The target is an integrase from Actinomycetes, possibly a single domain of it: MRDNTTGGQPKGMSREDLLALPVAVDLETSNRALGLGRSKGYELAKRGAYPCKVLRLGNAYRVVTADLLDLLGLAA

The starting binder is a nanobody (VHH), numbered sequentially along its chain: QLQLVESGGGLVQAGGSLRLSCTASGSPRIMGWFRQGPGKEREFVASIIIMVGKIYYADSVKGRFTISRDNAKNTLYLQMNSLKSEDTAVYYCAARSPGGIIWNVWGKGTRVTVSS

Here is the predicted structure of the unmutated complex.
């Protein structure tokens, strides 16, 4: 899979895709929106160093979509 | 605690270039540039996740503006090329504190005027 230089980084999401996200998304979706590799995104979340607000719900991470949009400059 | 100081604003002719600087007193993980034109709301220009080097641009400036950083000087730059009159604004450097959910640290701004 030769798709990026950071593992697990697919093509970005369009503005329409980002604005259609639910109020919270899983880590994979957030990493894709930010262009972060899967391993790097998980590592940052585990360390409490993720660039967006992360909620830990049991063994799952959730990223707040409003914060994600704000970082990308798509907040109103 | 964390403070941001912008510099490099000025008067420039349309089509010209200008480089803005933002020096941070600490080590923010996320920085960005915003601008506010006359009579307009403040708008996003660009941001960077410093540790991973990911950069995001507003569509209106993509291809014309470039963020770069000097780690030794703890300084973020905004190189603005092919300037247009609509780029006239006060430009603000901003940062998000670690774990923060909003842009909560702001510089005082530096004025850029693009004359035709």
């Amino acid at each position: 899979m030769r798709d990026n230089t950071t593992g697990g980084q697919p093509k970005g999401m369009s503005r329409e895709d980002l604005l259609a996200l639910p109020v919270a998304v899983d880590l994979e979706t957030s990493n894709r929106a930010l262009g972060l590799g899967r391993s790097k995104g998980y590592e940052l979340a585990k360390r409490g160093a993720y660039p967006c607000k992360v909620l830990r719900l049991g063994n799952a991470y959730r990223v707040v979509t409003a914060d994600l949009l704000d970082l990308l400059g798509l907040a109103a | 605690q964390l403070q941001l100081v912008e510099s490099g604003g000025g008067l420039v002719q349309a089509g010209g270039s200008l480089r803005l600087s933002c020096t941070a007193s600490g080590s923010p993980r996320i920085m960005g540039w915003f601008r506010q034109g006359p009579g307009k709301e403040r708008e996003f220009v660009a941001s960077i996740i410093i540790m991973v080097g990911k950069i995001y641009y507003a569509d209106s400036v993509k291809g014309r503006f470039t963020i770069s950083r000097d780690n030794a000087k703890n300084t973020l730059y905004l190189q603005m090329n092919s300037l247009k009159s609509e780029d006239t604004a006060v430009y603000y450097c901003a940062a998000r504190s670690p774990g923060g959910i909003i842009w909560n640290v702001w510089g005082k701004g530096t004025r850029v005027t693009v004359s035709s």

All structures and binding outcomes described here are computed predictions rather than measurements.

The first binder mutant combines p.Lys54Val and p.Tyr56Phe, in and beside CDR2, and scores below the starting design. Originally, Lys54 hydrogen-bonds to the backbone of target Gly35, and Tyr56 to that of target Leu34. Neither new side chain can form such a bond, which may be why the model finds no reliable binding mode. The start remains the running best.

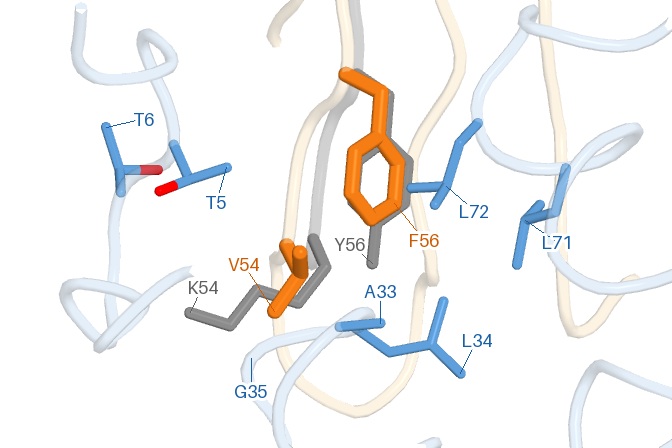
Mutations p.Lys54Val and p.Tyr56Phe near target Leu34, Gly35 and Leu72, with old side chains gray, new ones orange and target residues blue. The close-ups each come from a single predicted structure, whose polar contacts are dashed; the text counts only contacts that most of the models share.

With p.Gly100Arg and p.Ile101Thr in CDR3, the binder scores level with the running best. Gly100 only grazes target Asp67, and arginine finds no lasting partner despite its complementary charge. Thr101 lies against target Lys53 and Asp67, as isoleucine does. Neither mutation is kept.

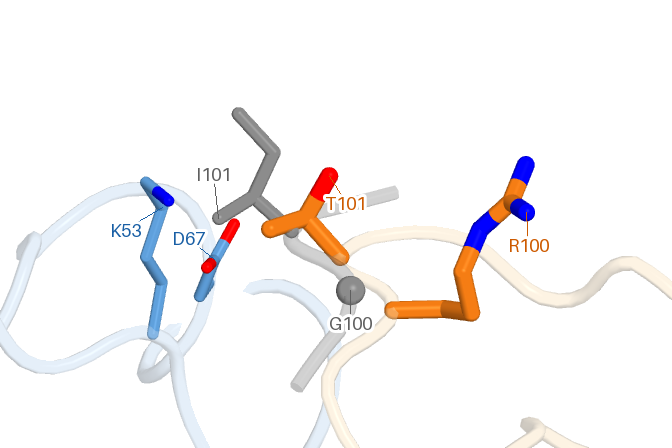
Mutations p.Gly100Arg and p.Ile101Thr with target Lys53 and Asp67.

The CDR2 pair p.Met51Leu and p.Lys54Ser is computed to be about neutral and is not retained. Leu51, like methionine, only skims the target near its Arg47. Ser54 loses the hydrogen bond to target Gly35, while binder Ile102 gains packing against target Leu71, perhaps offsetting that loss.

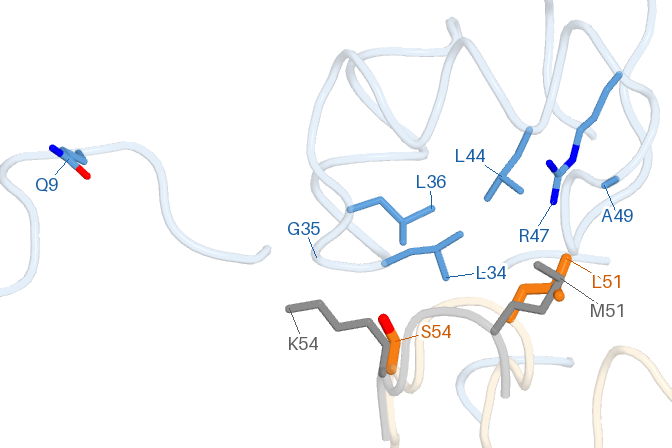
Mutations p.Met51Leu and p.Lys54Ser with target Leu34, Gly35, Leu44 and Arg47.

On its own, p.Trp103His in CDR3 is inferior by the score. Trp103 hydrogen-bonds to both the backbone and side chain of target Asp70 and rests against target Leu71. The mutant cannot be placed with confidence, suggesting that the smaller, more polar imidazole is a poor substitute for the broad indole ring.

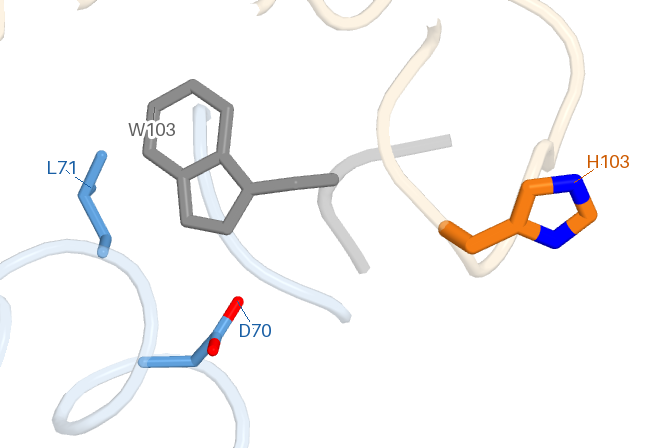
Mutation p.Trp103His overlaid on the earlier pose, beside target Asp70 and Leu71.

A mutant carrying p.Lys54Ser and p.Gly100Asn is less likely to bind, by the model. No dependable complex emerges. Removing the lysine that bonds to target Gly35 may contribute, as may replacing a flexible glycine near target Asp67. However, Ser54 and a different replacement of Gly100 each appear in neutral mutants, so the contacts leave the cause open.

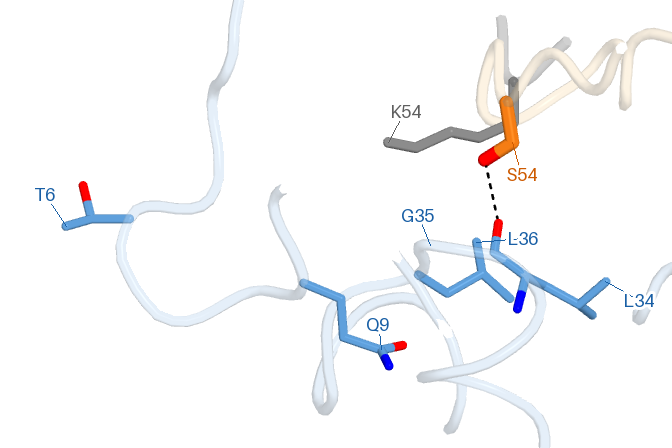
Mutation p.Lys54Ser near target Leu34, Gly35 and Leu36.

Together, p.Lys54Asn, p.Ile102Ala and p.Trp103Phe leave the score essentially unchanged. Asn54 hydrogen-bonds to the backbone of target Leu34 as well as Gly35, Ala102 meets target Asp70, and binder Tyr56 picks up target Leu71. Phe103, lacking the indole NH, loses the hydrogen bonds to target Asp70. Gains and losses may cancel, and the set is not carried forward.

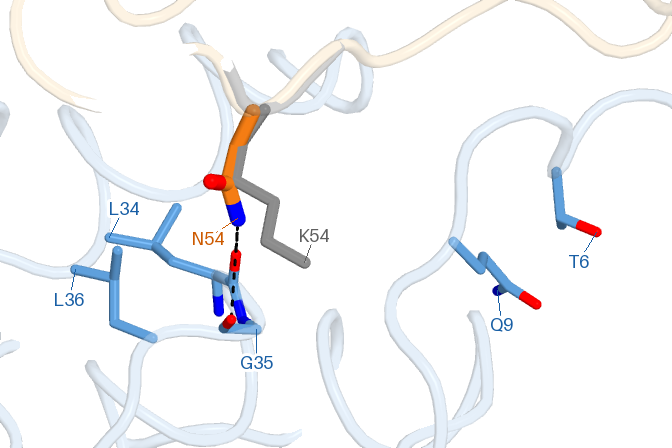
Mutation p.Lys54Asn beside target Leu34, Gly35 and Leu36.

The combination of p.Ser47Arg, p.Ile49Thr and p.Arg96Ser is computed to be unfavorable. In the running best, Ser47 at the edge of CDR2 bonds to the backbone of target Leu71, Ile49 covers target Pro51 and Leu71, and Arg96 in CDR3 forms a salt bridge with target Asp67. The mutant has no well-defined placement. Crowding, reduced hydrophobic contact and the missing charge are all plausible causes.

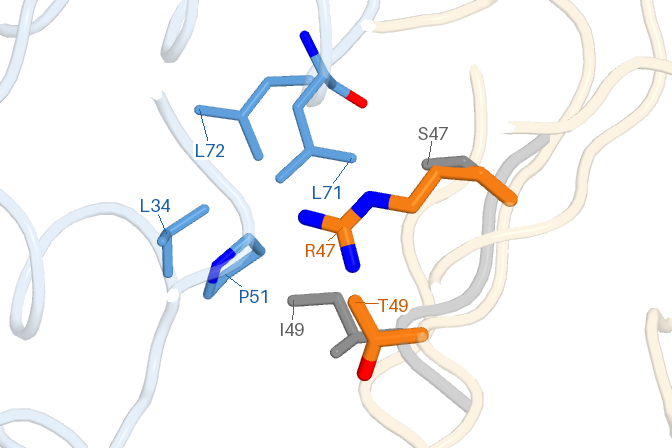
Mutations p.Ser47Arg and p.Ile49Thr superimposed on the earlier pose, with target Pro51 and Leu71.

Introducing p.Ser47Trp, p.Gly100Arg and p.Ile102Tyr gives a mutant that scores below the running best. Its position on the target is uncertain. Binder Gly100 and Ile102 make only marginal contacts beforehand, whereas Ser47 bonds to the backbone of target Leu71. An indole may not fit in the serine's place, although that mutation is not tested alone.

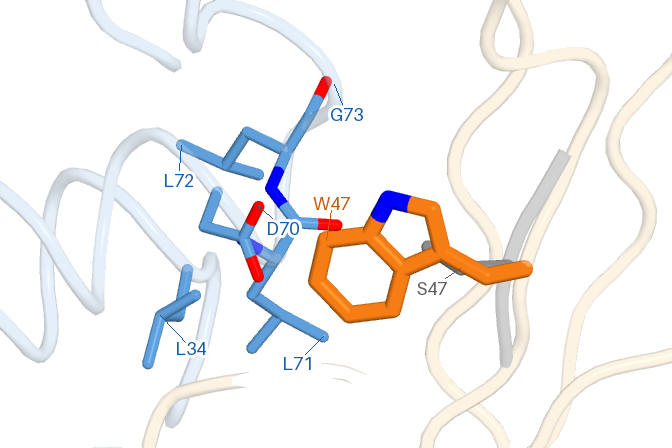
Mutation p.Ser47Trp overlaid on the earlier pose, near target Leu71 and Leu72.

By the score, the mutant with p.Val52Asp, p.Tyr56Glu and p.Gly100Phe is inferior. Val52 in CDR2 normally leans on target Lys40, and Tyr56 on target Leu34 and Leu72, but the mutant yields no trustworthy arrangement. Aspartate could in principle pair with the lysine, yet a carboxylate in place of an aromatic ring is probably costly beside the leucines.

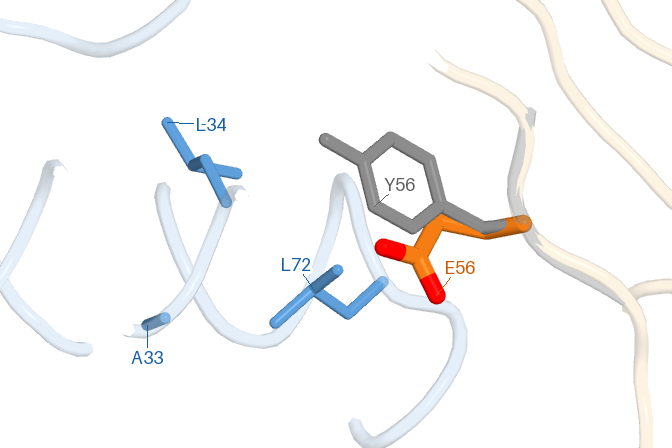
Mutation p.Tyr56Glu laid onto the earlier pose, with target Ala33, Leu34 and Leu72.

Alone, p.Lys54Asn scores far above the starting design and becomes the running best. Where lysine bonds to the backbone of target Gly35, asparagine engages the backbones of both Leu34 and Gly35. Its short amide can donate and accept hydrogen bonds, which seems to suit this junction of helix and loop. The comparison also implies that p.Ile102Ala and p.Trp103Phe, taken together, mask this benefit in the earlier triple mutant.

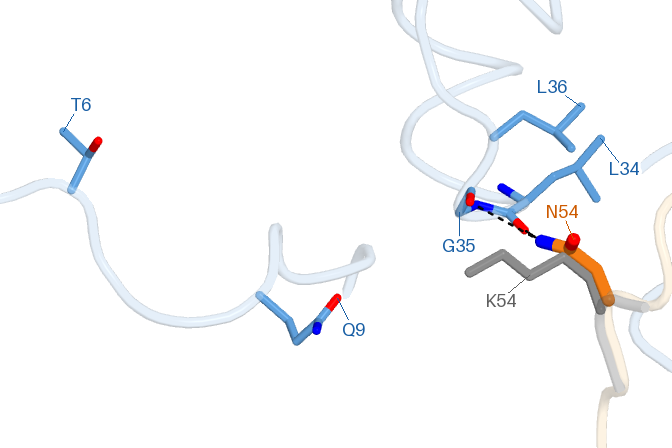
Mutation p.Lys54Asn with target Leu34, Gly35 and Leu36.

Adding p.Arg29Leu in CDR1 and p.Arg96Lys in CDR3 is computed to be favorable, and both join the running best. Arg29 gives up a hydrogen bond to the backbone of target Gly48, and leucine makes no persistent contact. Arg96, which pairs with target Asp70 in the Asn54 background, gives way to a lysine that merely brushes target Pro51. Binder Tyr56 gains packing with target Leu71, but the contacts do not readily explain the improvement.

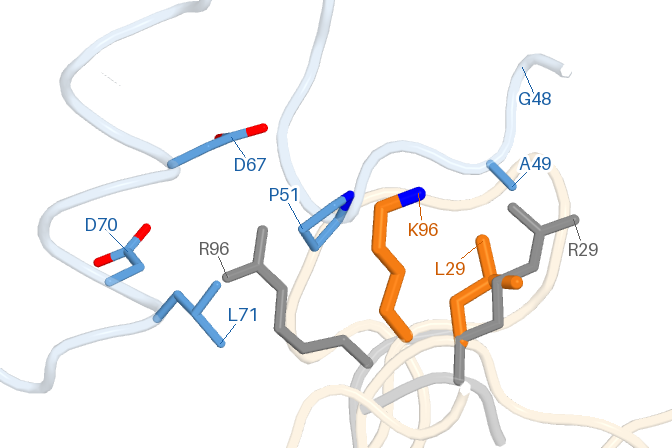
Mutations p.Arg29Leu and p.Arg96Lys with target Gly48, Pro51, Asp67 and Asp70.

With p.Ile30Ala, p.Met51Asn and p.Val52Ile, the binder is far less likely to bind, by the model. Ala30 in CDR1 loses most of the isoleucine's contact with target Pro51 and Leu71, and Asn51 releases target Leu44, which Ile52 now reaches. The binder shifts, so that its Lys96 and Trp103 gain polar contacts with target Asp70, while its Tyr56 and Ile102 lose their packing against target Leu71. Lost hydrophobic contact may outweigh the gains, but no single mutation can be blamed.

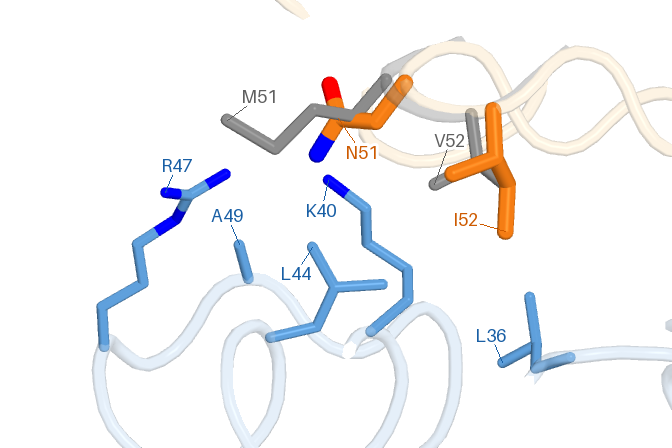
Mutations p.Met51Asn and p.Val52Ile with target Leu36, Lys40 and Leu44.

The pair p.Tyr56Met and p.Trp103Tyr scores far below the running best. Before mutation, Tyr56 bonds to the backbone of target Leu34 and nestles among target Leu34, Leu71 and Leu72, while Trp103 has only a glancing contact with target Asp70 in this background. No convincing complex is predicted afterward. Loss of the ring and hydroxyl at position 56 is a plausible, though unisolated, cause.

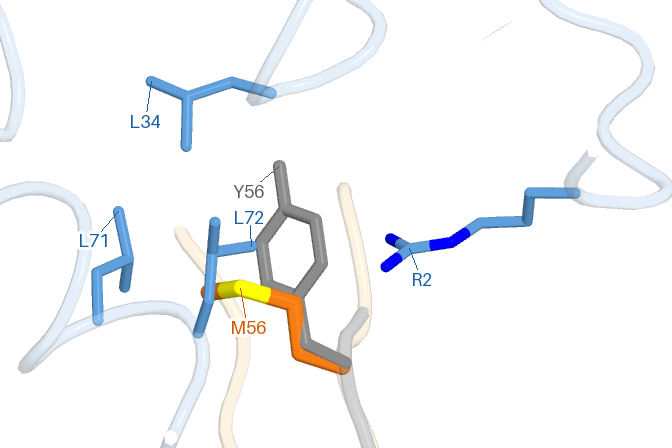
Mutation p.Tyr56Met superimposed on the earlier pose, among target Leu34, Leu71 and Leu72.

As a single mutation, p.Ile102Gly is computed to be unfavorable. Ile102 lies against Asp70 and Leu71 on a target helix, and glycine has no side chain to cover that surface. Binder Lys96 gains a salt bridge with target Asp67, apparently too little to compensate.

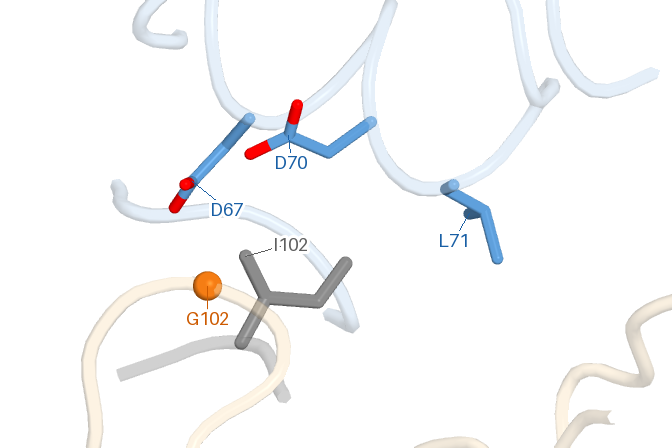
Mutation p.Ile102Gly with target Asp67, Asp70 and Leu71.

The mutant combining p.Ile30Ala, p.Ile101Leu and p.Ile102Gly is superior by the score and becomes the running best. The binder repositions, with Ala30 retaining only a light touch on target Leu71. Leu101 packs against target Lys53 and Asp67, where the preceding isoleucine has no stable contact, and the backbone of Gly102 hydrogen-bonds to that aspartate. Binder Lys96 adds a salt bridge to target Asp67 and a hydrogen bond to its backbone, and binder Leu29 reaches target Ala49. Since Gly102 alone is unfavorable, the gain appears to depend on its companions, perhaps because they let CDR3 settle around the aspartate.

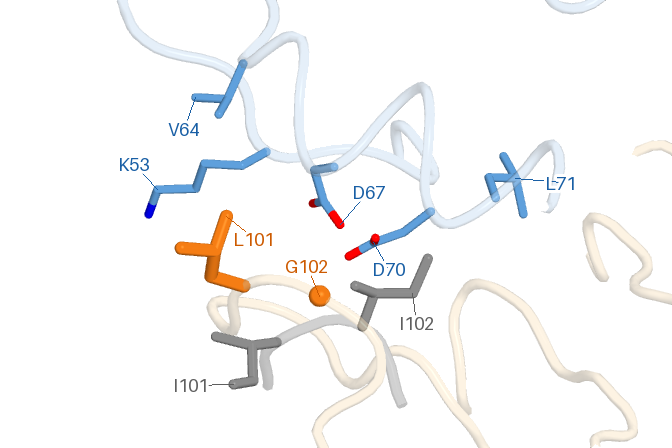
Mutations p.Ile101Leu and p.Ile102Gly with target Lys53, Asp67, Asp70 and Leu71.

By the model, p.Ile49Lys in CDR2 makes the nanobody far less likely to bind. Ile49 occupies a nonpolar patch formed by target Leu34, Pro51 and Leu71, and the mutant finds no secure placement. Lysine would presumably bury a charge there with nothing to neutralize it.

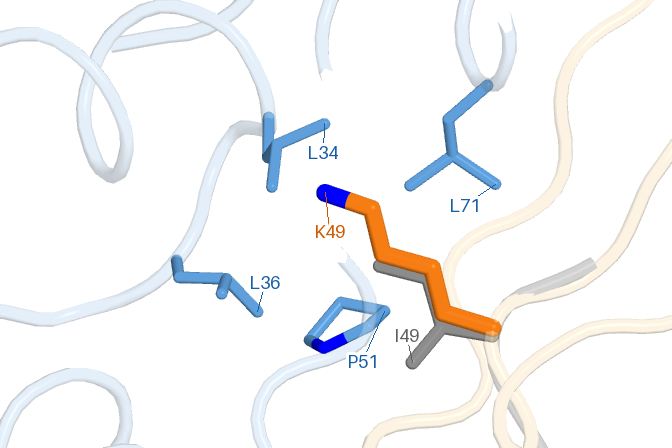
Mutation p.Ile49Lys overlaid on the earlier pose, with target Leu34, Pro51 and Leu71.

The CDR3 mutation p.Gly99Ile scores on a par with the running best and is not kept. Gly99 scarcely reaches target Lys53, and isoleucine forms no consistent contact, so the added side chain probably lies outside the interface.

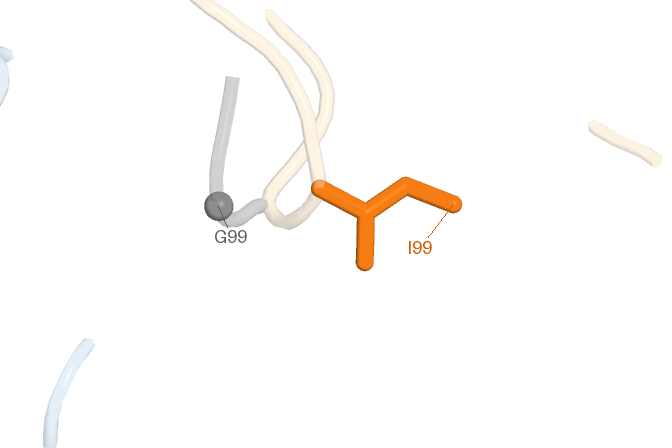
Mutation p.Gly99Ile, with no target residue near enough to be drawn.

Combining p.Ser47Gly, p.Tyr56Trp and p.Trp103Tyr is computed to be strongly unfavorable. Much of the packing survives, but hydrogen bonds to the target backbone disappear: from binder position 47 to Leu71, from 56 to Leu34, from 103 to Asp70 and from Lys96 to Asp67. Tyr103 bonds to the backbone of target Leu71 instead. Aromatic bulk thus seems insufficient without suitably placed polar groups.

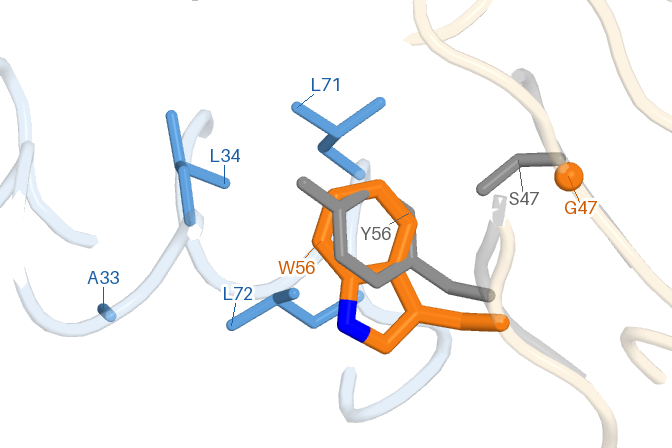
Mutations p.Ser47Gly and p.Tyr56Trp with target Leu34, Leu71 and Leu72.

A mutant with p.Ser47Glu and p.Gly102Tyr is far inferior by the score. Ser47 and Gly102 ordinarily hydrogen-bond to target Leu71 and Asp67, respectively, and with both replaced the model cannot settle on a binding mode. Glutamate may bring an unpaired charge against the target backbone, and tyrosine may obstruct the close approach of CDR3.

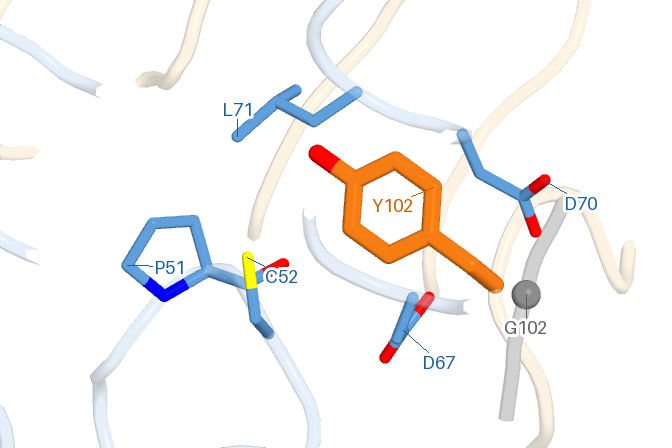
Mutation p.Gly102Tyr laid onto the earlier pose, near target Asp67, Asp70 and Leu71.

The best design overall carries p.Arg29Leu, p.Ile30Ala, p.Lys54Asn, p.Arg96Lys, p.Ile101Leu and p.Ile102Gly. It scores far above the start, and its interface is predicted with confidence. Its sequence is: QLQLVESGGGLVQAGGSLRLSCTASGSPLAMGWFRQGPGKEREFVASIIIMVGNIYYADSVKGRFTISRDNAKNTLYLQMNSLKSEDTAVYYCAAKSPGGLGWNVWGKGTRVTVSS

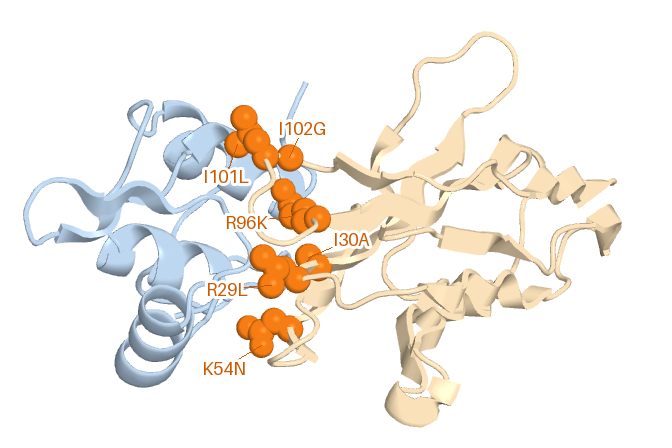
The whole final complex, with the target pale blue, the binder pale orange and side chains that differ from the start as orange spheres.

Against this target, the predictions favor hydrogen bonds to exposed backbone, arranged around a hydrophobic center. On the binder, that means a short amide at position 54 for target Leu34 and Gly35, the only improvement traced to a single mutation. It also means a small hydroxyl at 47 for target Leu71, tyrosine at 56 for target Leu34 and Leu72, and tryptophan at 103 for target Asp70 and Leu71, although the evidence for 47 and 56 comes from combined mutations. Nonpolar Ile49 covers target Leu34, Pro51 and Leu71, with binder Leu29, Phe44, Met51 and Val52 providing further packing. Around target Asp67, the model prefers the binder's positive Lys96, aliphatic Leu101 and backbone contact from Gly102, an arrangement seen together with Ala30.

The predictions disfavor lysine at binder position 49, histidine at 103, and glycine at 102 without its accompanying mutations. Every mutant that replaces Ser47 or Tyr56 also scores lower, even when position 56 stays aromatic. Enlarging Gly99 or Gly100 brings no computed benefit in the mutants examined, so the favored binder keeps its backbone-binding side chains and hydrophobic center and gains little from bulk at this edge of the interface.